# Reading substitutions at an antibody interface with a 2Fe-2S protein

The target is a 2Fe-2S iron-sulfur cluster-binding protein from Algiphilus sp., or possibly one domain of it: MGKVIFIEADGNSRCLEAAEGQNLMQCAVDHLLPGIAGDCGGCCSCATCHAYVDPGWLAAAGVAGEEEQLMIEGAIEPQPNSRLLCQITMSKALDGVVIHLPEPAL

The starting binder is an antibody Fv: VH: QVQLQQSGDDLVKPGASVKLSCKASGYTFTYYSMDWIKQRPGQGLEWIGRIEILIRRIYYNEIFKGKATLTVDISSSTAYIQLSSLSSEDSAVYFCARGVSPTMGLDYWGQGTSVTVSS VL: DIQMTQSPASLSASVGETVTITCRTSGDNDFFLAWYQQKQGKSPQLLVYNADKLEDGVPSRFSGSGSVTQYTLKISSLQPEDFGNYYCQHTLGMILTFGGGTKVEIK

Here is the predicted structure of the unmutated complex.
């Protein structure tokens, strides 16, 4: 188990637990967090699980692959720390990871 | 070597505004937060606000909304705080400090800038 | 909104003694707490983050512990350079709150 700290766009936070091997999109959707829809179920074919990895956690989260980068370019307000949460899997190295959620879509 | 160099002390009149600076060096400026903290003489620490530079989000302590305005100039790696409508309650030392992540502390602090409001 | 109570407000101790400073919060979902040392006329220095993680370069005689609503900073075997002010700092989301401080004086 590892902790994931989700920061909503207004600065409110939720500290949730994810099992090792669980992707962070599923953790967010299971807890009904705003701004994460997960429409494609984690197959990396949409950008509805776009979020920002806190800069202090970029090394642990790893680099987005080429296919993920292309999907991120379609997200609203992509930044250098943008990732798709379905592509980030909980591990011991990510225990305590901070994820900033985008503004909720309509 | 991480350094946060703050602007020099100011003596200002009531009702004026002042803008203090904090120049960062020795690290990638945008990958850390910049926080501002007030300390009145003989008193404790009071958090003013934080700017998350990379995602361009600013968070304020509610009591400083309308008093303090936080900005950054990324090209010069400099953070600013502007204090408006100064009164004697604003006389204090103001620190800038950087944060690695919201769950980690403020690991480097500037030397502080003393603001004195006198008539 | 997080209410923070740091205790004691001051304490006197001799070199070699062990002291404990306590920080209590009103929130039950906040697990992030840091401790700082501030010597007179100086900037604060981070000692402990995330409740129990020692910042690099901080002597091992400092330790943090606690969870949920009660956190402690323990200084084992006080040294002359440890006298000064100590502050806890709690984070709820993106909002930081400092405790009222504890002055540690030489007895």

All structures and binding effects here are computed, not measured. Binder residues carry H: for the heavy chain or L: for the light chain, and target residues have no prefix. Numbering runs sequentially along each chain rather than following an antibody scheme.

The site spans several target strands and their neighbouring loops. CDR-H2 meets the loops around Ala9, Pro55 and Pro80, along with strand residues Tyr52 and His100. CDR-H3 lies against Trp57 and Val98, and CDR-L3 against Ile7, Gly11 and Ser13. Each mutant is built from and compared with the current lead, initially the starting Fv.

## Mutant 1

On this prediction, H:Leu54→Phe with H:Arg57→Gly would make binding much weaker. In the lead's CDR-H2, H:Leu54 rests against Pro55, Pro80 and Asn81, while H:Arg57 lies on Ala9 and hydrogen-bonds to the Leu101 backbone. Phenylalanine may be too bulky, and glycine has no side chain to replace arginine's. The mutant cannot be placed reliably, so its contacts are unknown.

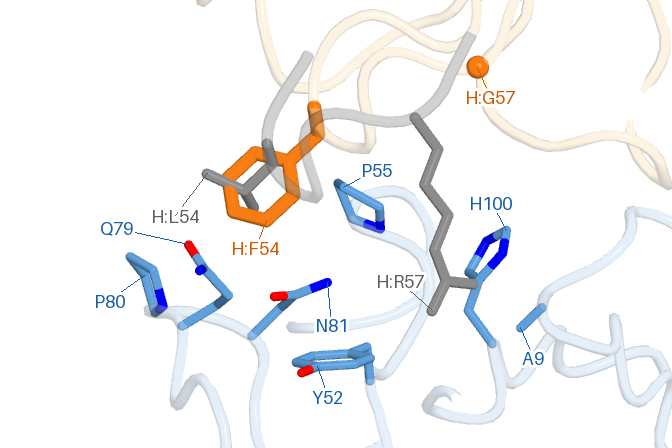
H:Leu54→Phe and H:Arg57→Gly near Ala9, Pro55, Pro80 and Asn81, with old side chains gray, new ones orange and target residues blue. Each close-up shows one of several predicted models, with close polar atoms joined by dashes; the description keeps to bonds found in a majority of the models.

## Mutant 2

Once H:Ile55→Leu, L:Met94→Ala and L:Ile95→Arg are introduced, the predicted interaction weakens sharply, and no dependable pose emerges. H:Ile55 normally contacts Tyr52 and His100, while L:Ile95 has no regular partner. L:Met94, in CDR-L3, lies against Ile7, Gly11 and His100 and makes a backbone-to-backbone hydrogen bond with Gly11. Alanine lacks methionine's nonpolar reach, a plausible cost, though three simultaneous changes prevent assigning blame.

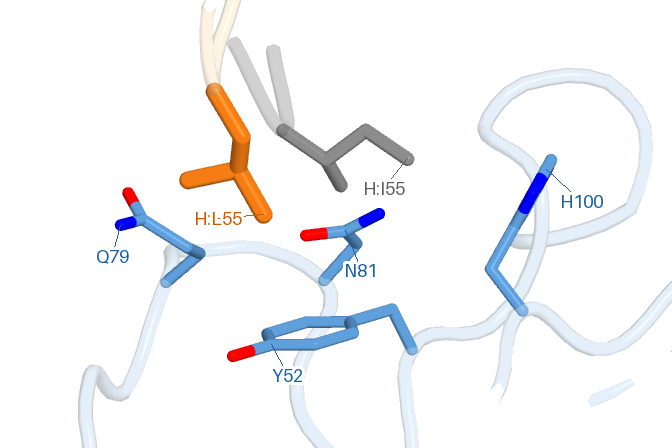
H:Ile55→Leu near Tyr52 and His100, overlaid on the lead's pose.

## Mutant 3

With H:Tyr31→Ile, H:Tyr59→Met and H:Pro102→Asn, predicted binding deteriorates steeply versus the current lead. H:Tyr31 in CDR-H1 only grazes Pro55, but H:Tyr59 in CDR-H2 covers Asp10 and Gly11, and H:Pro102 in CDR-H3 sits on Val98. The mutant's placement is uncertain. Losing a flat ring could matter, as could exchanging rigid proline for a polar residue beside valine.

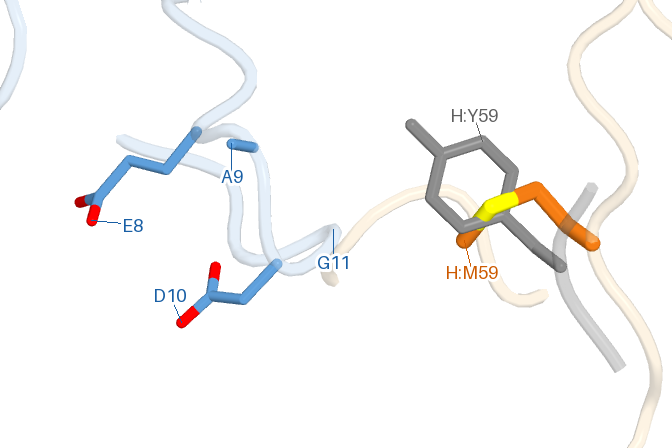
H:Tyr59→Met beside Ala9, Asp10 and Gly11.

## Mutant 4

Modelled engagement of the target by the H:Tyr31→Phe, L:Phe31→Val and L:Met94→Ser mutant wanes markedly, leaving no trustworthy pose. Both original aromatic residues are peripheral, with L:Phe31 in CDR-L1 just brushing Lys3. The clearer suspect is L:Met94, since short, polar serine seems a poor replacement against Ile7.

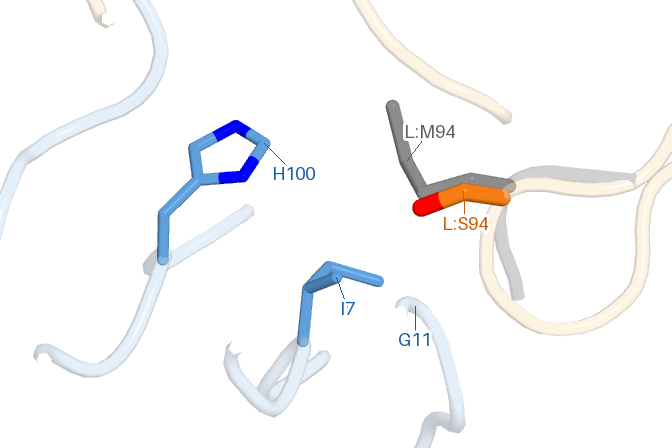
L:Met94→Ser near Ile7, Gly11 and His100, overlaid on the lead's pose.

## Mutant 5

On this prediction, H:Ile55→Leu, H:Arg57→Ser and L:Phe31→Ser would make binding weaker. The Fv adopts a different pose, with H:Leu55 against Pro55 and Pro80 instead of Tyr52 and His100. Neither serine holds a steady contact. Losing the arginine's bond to Leu101 may help free the binder to shift.

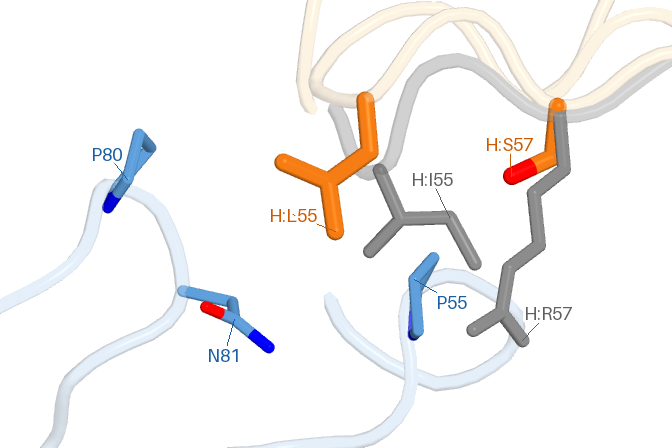
H:Ile55→Leu and H:Arg57→Ser near Pro55, Pro80 and Asn81, with the old binder overlaid on the new pose.

## Mutant 6

Once H:Thr103→Ser and L:Phe31→Gly are introduced, the computed interaction weakens greatly and the pose becomes uncertain. H:Thr103 in CDR-H3 only skims Ile5, Trp57 and Val98, and L:Phe31 hardly reaches the target. Such light contacts do not explain the loss, although glycine might loosen CDR-L1.

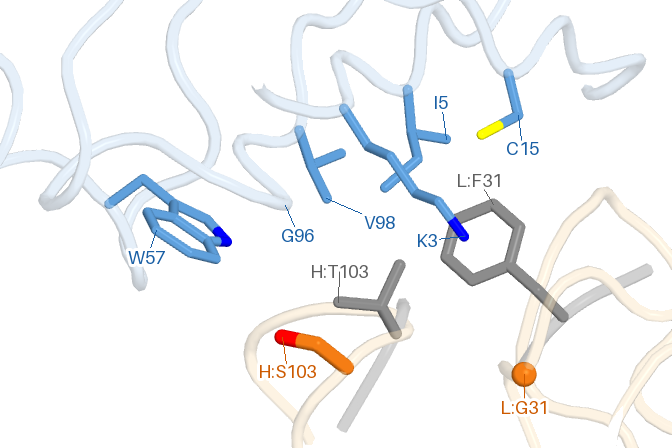
H:Thr103→Ser and L:Phe31→Gly with Lys3, Ile5, Trp57 and Val98, overlaid on the lead's pose.

## Mutant 7

With H:Glu52→Asp, H:Tyr59→Leu and H:Val100→Ile, predicted binding falls far below the current lead's, without a reliable pose. H:Glu52 in CDR-H2 sits near the like-charged Asp54, and aspartate retains that charge. H:Val100 in CDR-H3 lightly touches Asp54 and Gly56. Leucine removes the H:Tyr59 ring from the Asp10–Gly11 turn, possibly sacrificing a flat fit.

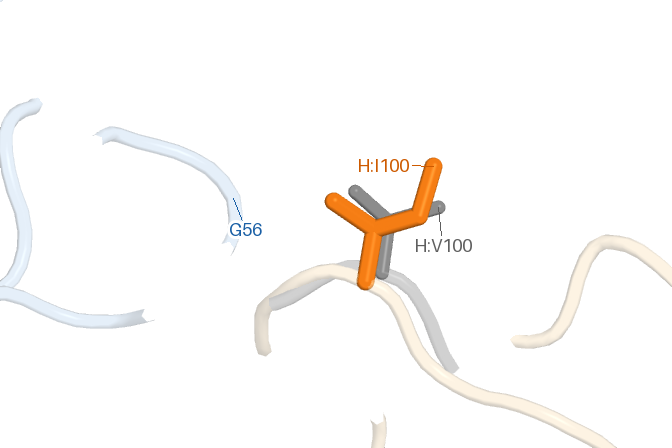
H:Val100→Ile beside Gly56, overlaid on the lead's pose.

## Mutant 8

Predicted engagement by the H:Arg56→Leu and H:Arg57→Leu mutant drops sharply, and its position is unresolved. H:Arg56 merely brushes Gln79. At H:57, leucine could offer nonpolar contact with Ala9, but its side chain cannot hydrogen-bond to Leu101. The pair also strips two positive charges from CDR-H2, which may matter against this acidic target.

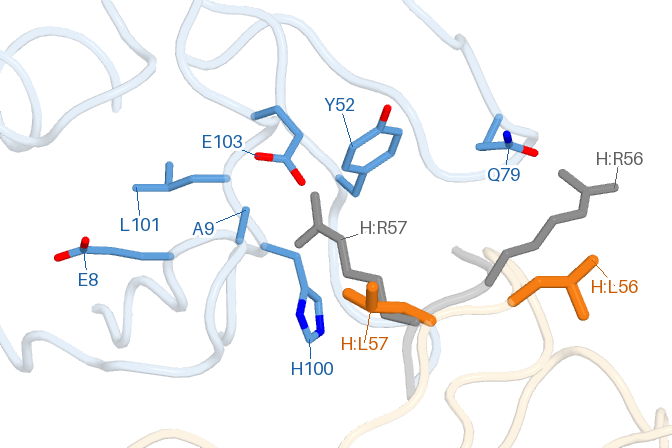
H:Arg56→Leu and H:Arg57→Leu near Ala9, Gln79, Leu101 and Glu103, overlaid on the lead's pose.

## Mutant 9

On this prediction, H:Arg57→Ser with L:Phe31→Thr would make binding far weaker. No credible pose results. Serine can donate a hydrogen bond but is probably too short to reach Leu101 as arginine does. Removing the CDR-L1 ring may also contribute, despite its faint contact with Lys3.

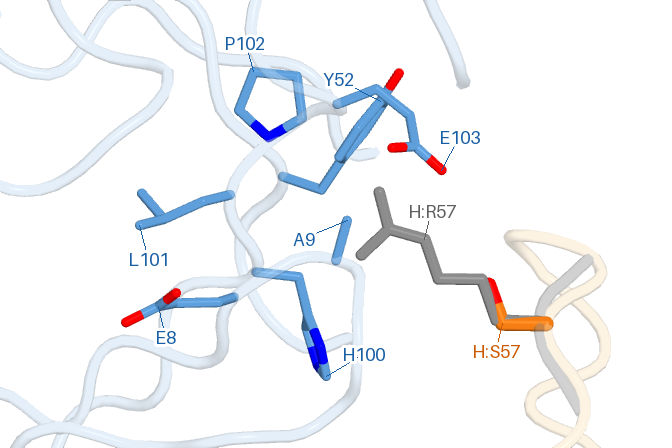
H:Arg57→Ser near Ala9, Leu101 and Glu103, overlaid on the lead's pose.

## Mutant 10

Once H:Ser101→Thr and L:Met94→Gly are introduced, the modelled interaction weakens severely, with no settled placement. Threonine keeps the hydroxyl of H:Ser101, which lightly contacts Asp54, Trp57 and Val98 from CDR-H3. Glycine removes the entire side chain that meets Ile7 and His100, making it the likelier cause.

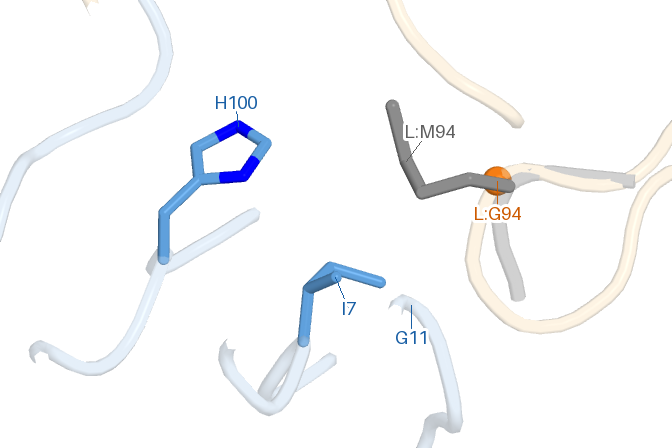
L:Met94→Gly near Ile7, Gly11 and His100, overlaid on the lead's pose.

## Mutant 11

With H:Glu52→Phe, H:Arg57→Tyr and H:Tyr59→Leu, computed binding deteriorates greatly versus the current lead, and the pose is unreliable. Phenylalanine removes the acid near Asp54 but adds bulk. Any benefit may be swamped by replacing both residues that hold the Ala9–Gly11 stretch.

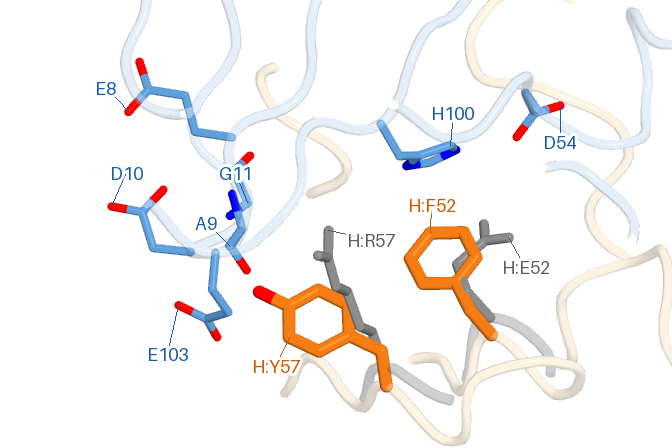
H:Arg57→Tyr and H:Glu52→Phe near Ala9, Asp54 and His100, overlaid on the lead's pose.

## Mutant 12

Modelled engagement by the H:Tyr31→Arg, H:Tyr59→Trp and L:Phe31→Leu mutant declines steeply, again without a dependable pose. Tryptophan keeps H:59 aromatic, but is larger and lacks tyrosine's hydroxyl, so it may fit poorly over Asp10 and Gly11. The two peripheral rings disappear at the same time, clouding that inference.

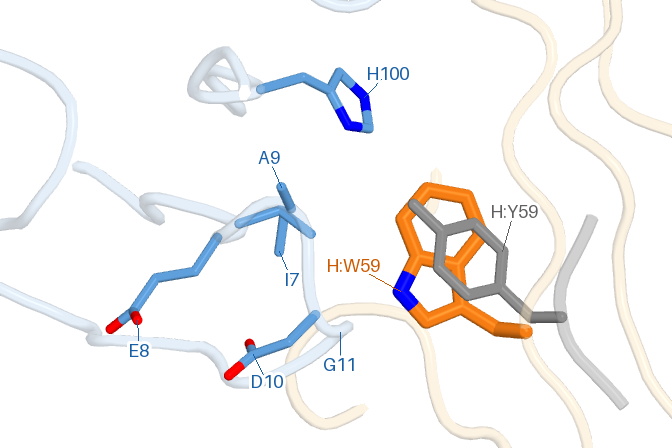
H:Tyr59→Trp beside Ala9, Asp10 and Gly11.

## Mutant 13

On this prediction, H:Val100→Leu with L:Phe31→Tyr would make binding stronger. Where valine only grazes the target, the longer leucine settles against Gly56, whose lack of a side chain allows a close approach. L:Tyr31 has no steady target contact but preserves an aromatic ring. Elsewhere, H:Tyr59 gains a hydrogen bond to the Ala9 backbone. This mutant becomes the current lead.

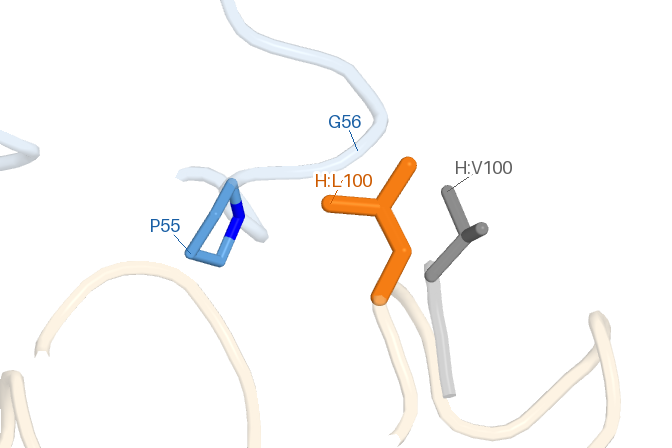
H:Val100→Leu beside Pro55 and Gly56.

## Mutant 14

Once H:Ser101→Thr and L:Ile95→Arg are introduced, the predicted interaction strengthens. In the current lead H:Ser101 hydrogen-bonds to Asp54, and threonine keeps that bond while adding a methyl group. L:Arg95 brushes Asn12, where isoleucine had no partner. New packing appears between H:Glu52 and His100, L:Phe32 and Cys15, and L:Leu92 and Ile5.

Both substitutions carry forward. Each appeared earlier alongside a shortened L:Met94, which strengthens the suspicion that methionine's loss drove those declines.

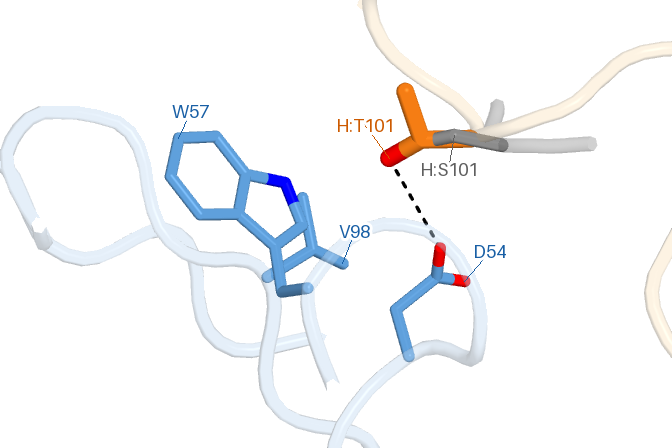
H:Ser101→Thr near Asp54, Trp57 and Val98.

## Mutant 15

With H:Glu52→Leu, H:Ile55→Leu and L:Thr91→Gln, predicted binding improves over the current lead. H:Leu52 touches His100 more lightly than glutamate does, but removes the like charge beside Asp54. H:Leu55 retains contact with Tyr52 and His100, and CDR-L3 position L:91 remains without a steady partner.

The packing of H:Leu54 on Pro55, L:Phe32 on Cys15 and L:Leu92 on Ile5 is lost, so relieved repulsion may outweigh those contacts. All three substitutions are kept.

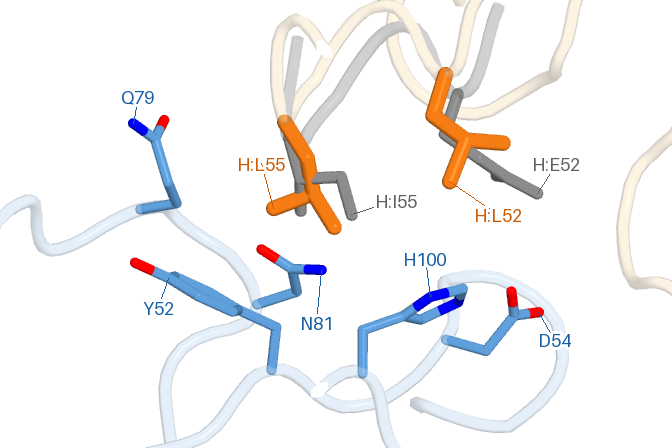
H:Ile55→Leu and H:Glu52→Leu near Tyr52, Asp54 and His100.

## Mutant 16

Computed engagement by the H:Gly99→Gln, H:Thr103→Gly, H:Met104→Asp and L:Leu92→Lys mutant intensifies. None of these CDR-H3 positions holds a steady target contact before or after, as H:Met104 has already left its starting partner, Trp57. In CDR-L3, L:Lys92 brushes Gly11 as well as Ser13, which leucine already touched. These contacts do not explain the gain, and loop shape may be involved. This mutant becomes the current lead.

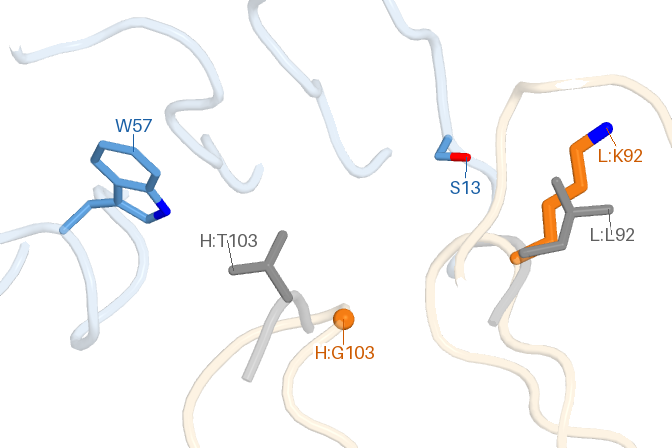
L:Leu92→Lys and H:Thr103→Gly with Ser13 and Trp57.

## Mutant 17

On this prediction, H:Leu54→Met, H:Arg57→Pro and L:Asp30→Asn would make binding much weaker. H:Met54 keeps Asn81 but trades Pro80 for Pro55. H:Pro57 loses both the Ala9 contact and the Leu101 hydrogen bond, probably the main cost. In CDR-L1, L:Asn30 still skims Ser13 and Cys15 but no longer Arg14. H:Thr101 also stops packing against Asp54. The lead is unchanged.

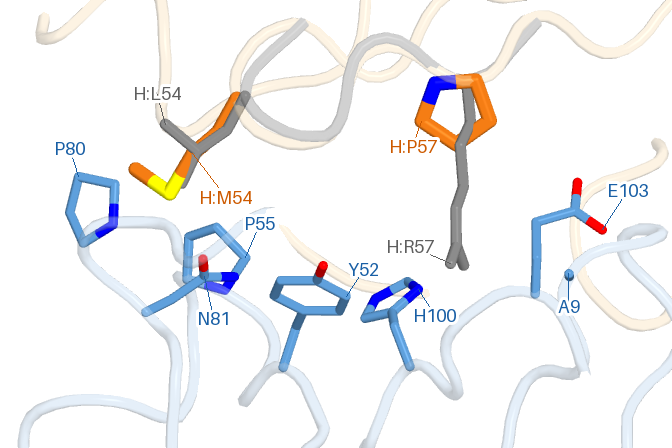
H:Leu54→Met and H:Arg57→Pro near Ala9, Pro55, Pro80 and Asn81.

## Mutant 18

Once H:Leu54→Thr and L:Asp30→Trp are introduced, the modelled interaction weakens. Shorter, more polar threonine only grazes Pro55, Gln79 and Asn81, giving up leucine's fit against Pro80 and Asn81. L:Trp30 packs against Cys15, but H:Tyr31 loses contact with Leu58. The added ring apparently fails to compensate, and neither substitution is kept.

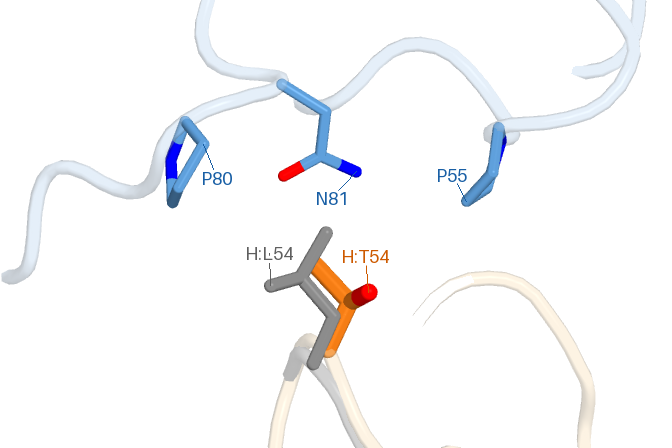
H:Leu54→Thr near Pro55, Pro80 and Asn81.

## The resulting design

Mutant 16 is the best overall, combining the substitutions of mutants 13 through 16. Its modelled interface is confident, and its predicted binding is far better than the starting Fv's.

Its sequence is: VH: QVQLQQSGDDLVKPGASVKLSCKASGYTFTYYSMDWIKQRPGQGLEWIGRILILLRRIYYNEIFKGKATLTVDISSSTAYIQLSSLSSEDSAVYFCARQLTPGDGLDYWGQGTSVTVSS VL: DIQMTQSPASLSASVGETVTITCRTSGDNDYFLAWYQQKQGKSPQLLVYNADKLEDGVPSRFSGSGSVTQYTLKISSLQPEDFGNYYCQHQKGMRLTFGGGTKVEIK

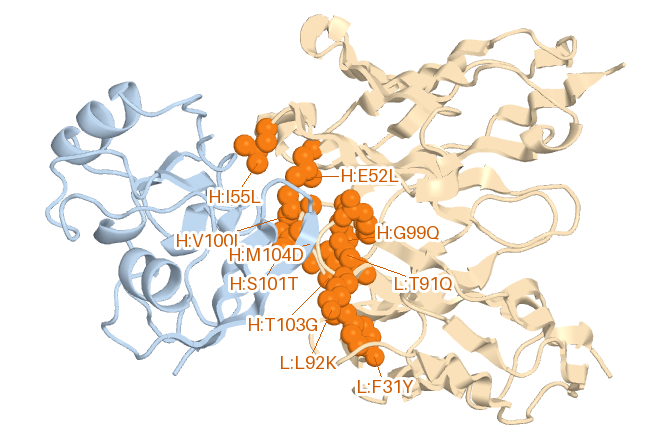
The whole final complex, with the target pale blue, the binder pale orange and side chains differing from the start as orange spheres.

## What the predictions favor

The predictions favor long side chains at two apparent anchors. H:Arg57 lies on Ala9 and bonds to the Leu101 backbone, while L:Met94 packs against Ile7, Gly11 and His100 and pairs its backbone with Gly11. The intervening target turn suits hydrogen-bond donors: H:Tyr59 covers Asp10 and Gly11 and bonds to the Ala9 backbone, and L:Arg95 bonds to the Asp10 backbone.

Leucine suits H:54 against Pro80 and Asn81, H:55 against Tyr52, Gln79 and His100, and H:100 against Gly56. Further packing comes from H:Pro102 on Val98, H:Tyr31 on Pro55 and Leu58, and L:Phe32 on Ile5. Near Asp54, the predictions favor a small hydroxyl-bearing residue at H:101 and neutral leucine rather than an acid at H:52.

They argue against shortening L:Met94, replacing H:Arg57, H:Tyr59 or H:Leu54, and removing the ring at L:31. Every substitution is tested in company, so these preferences remain inferences from combinations.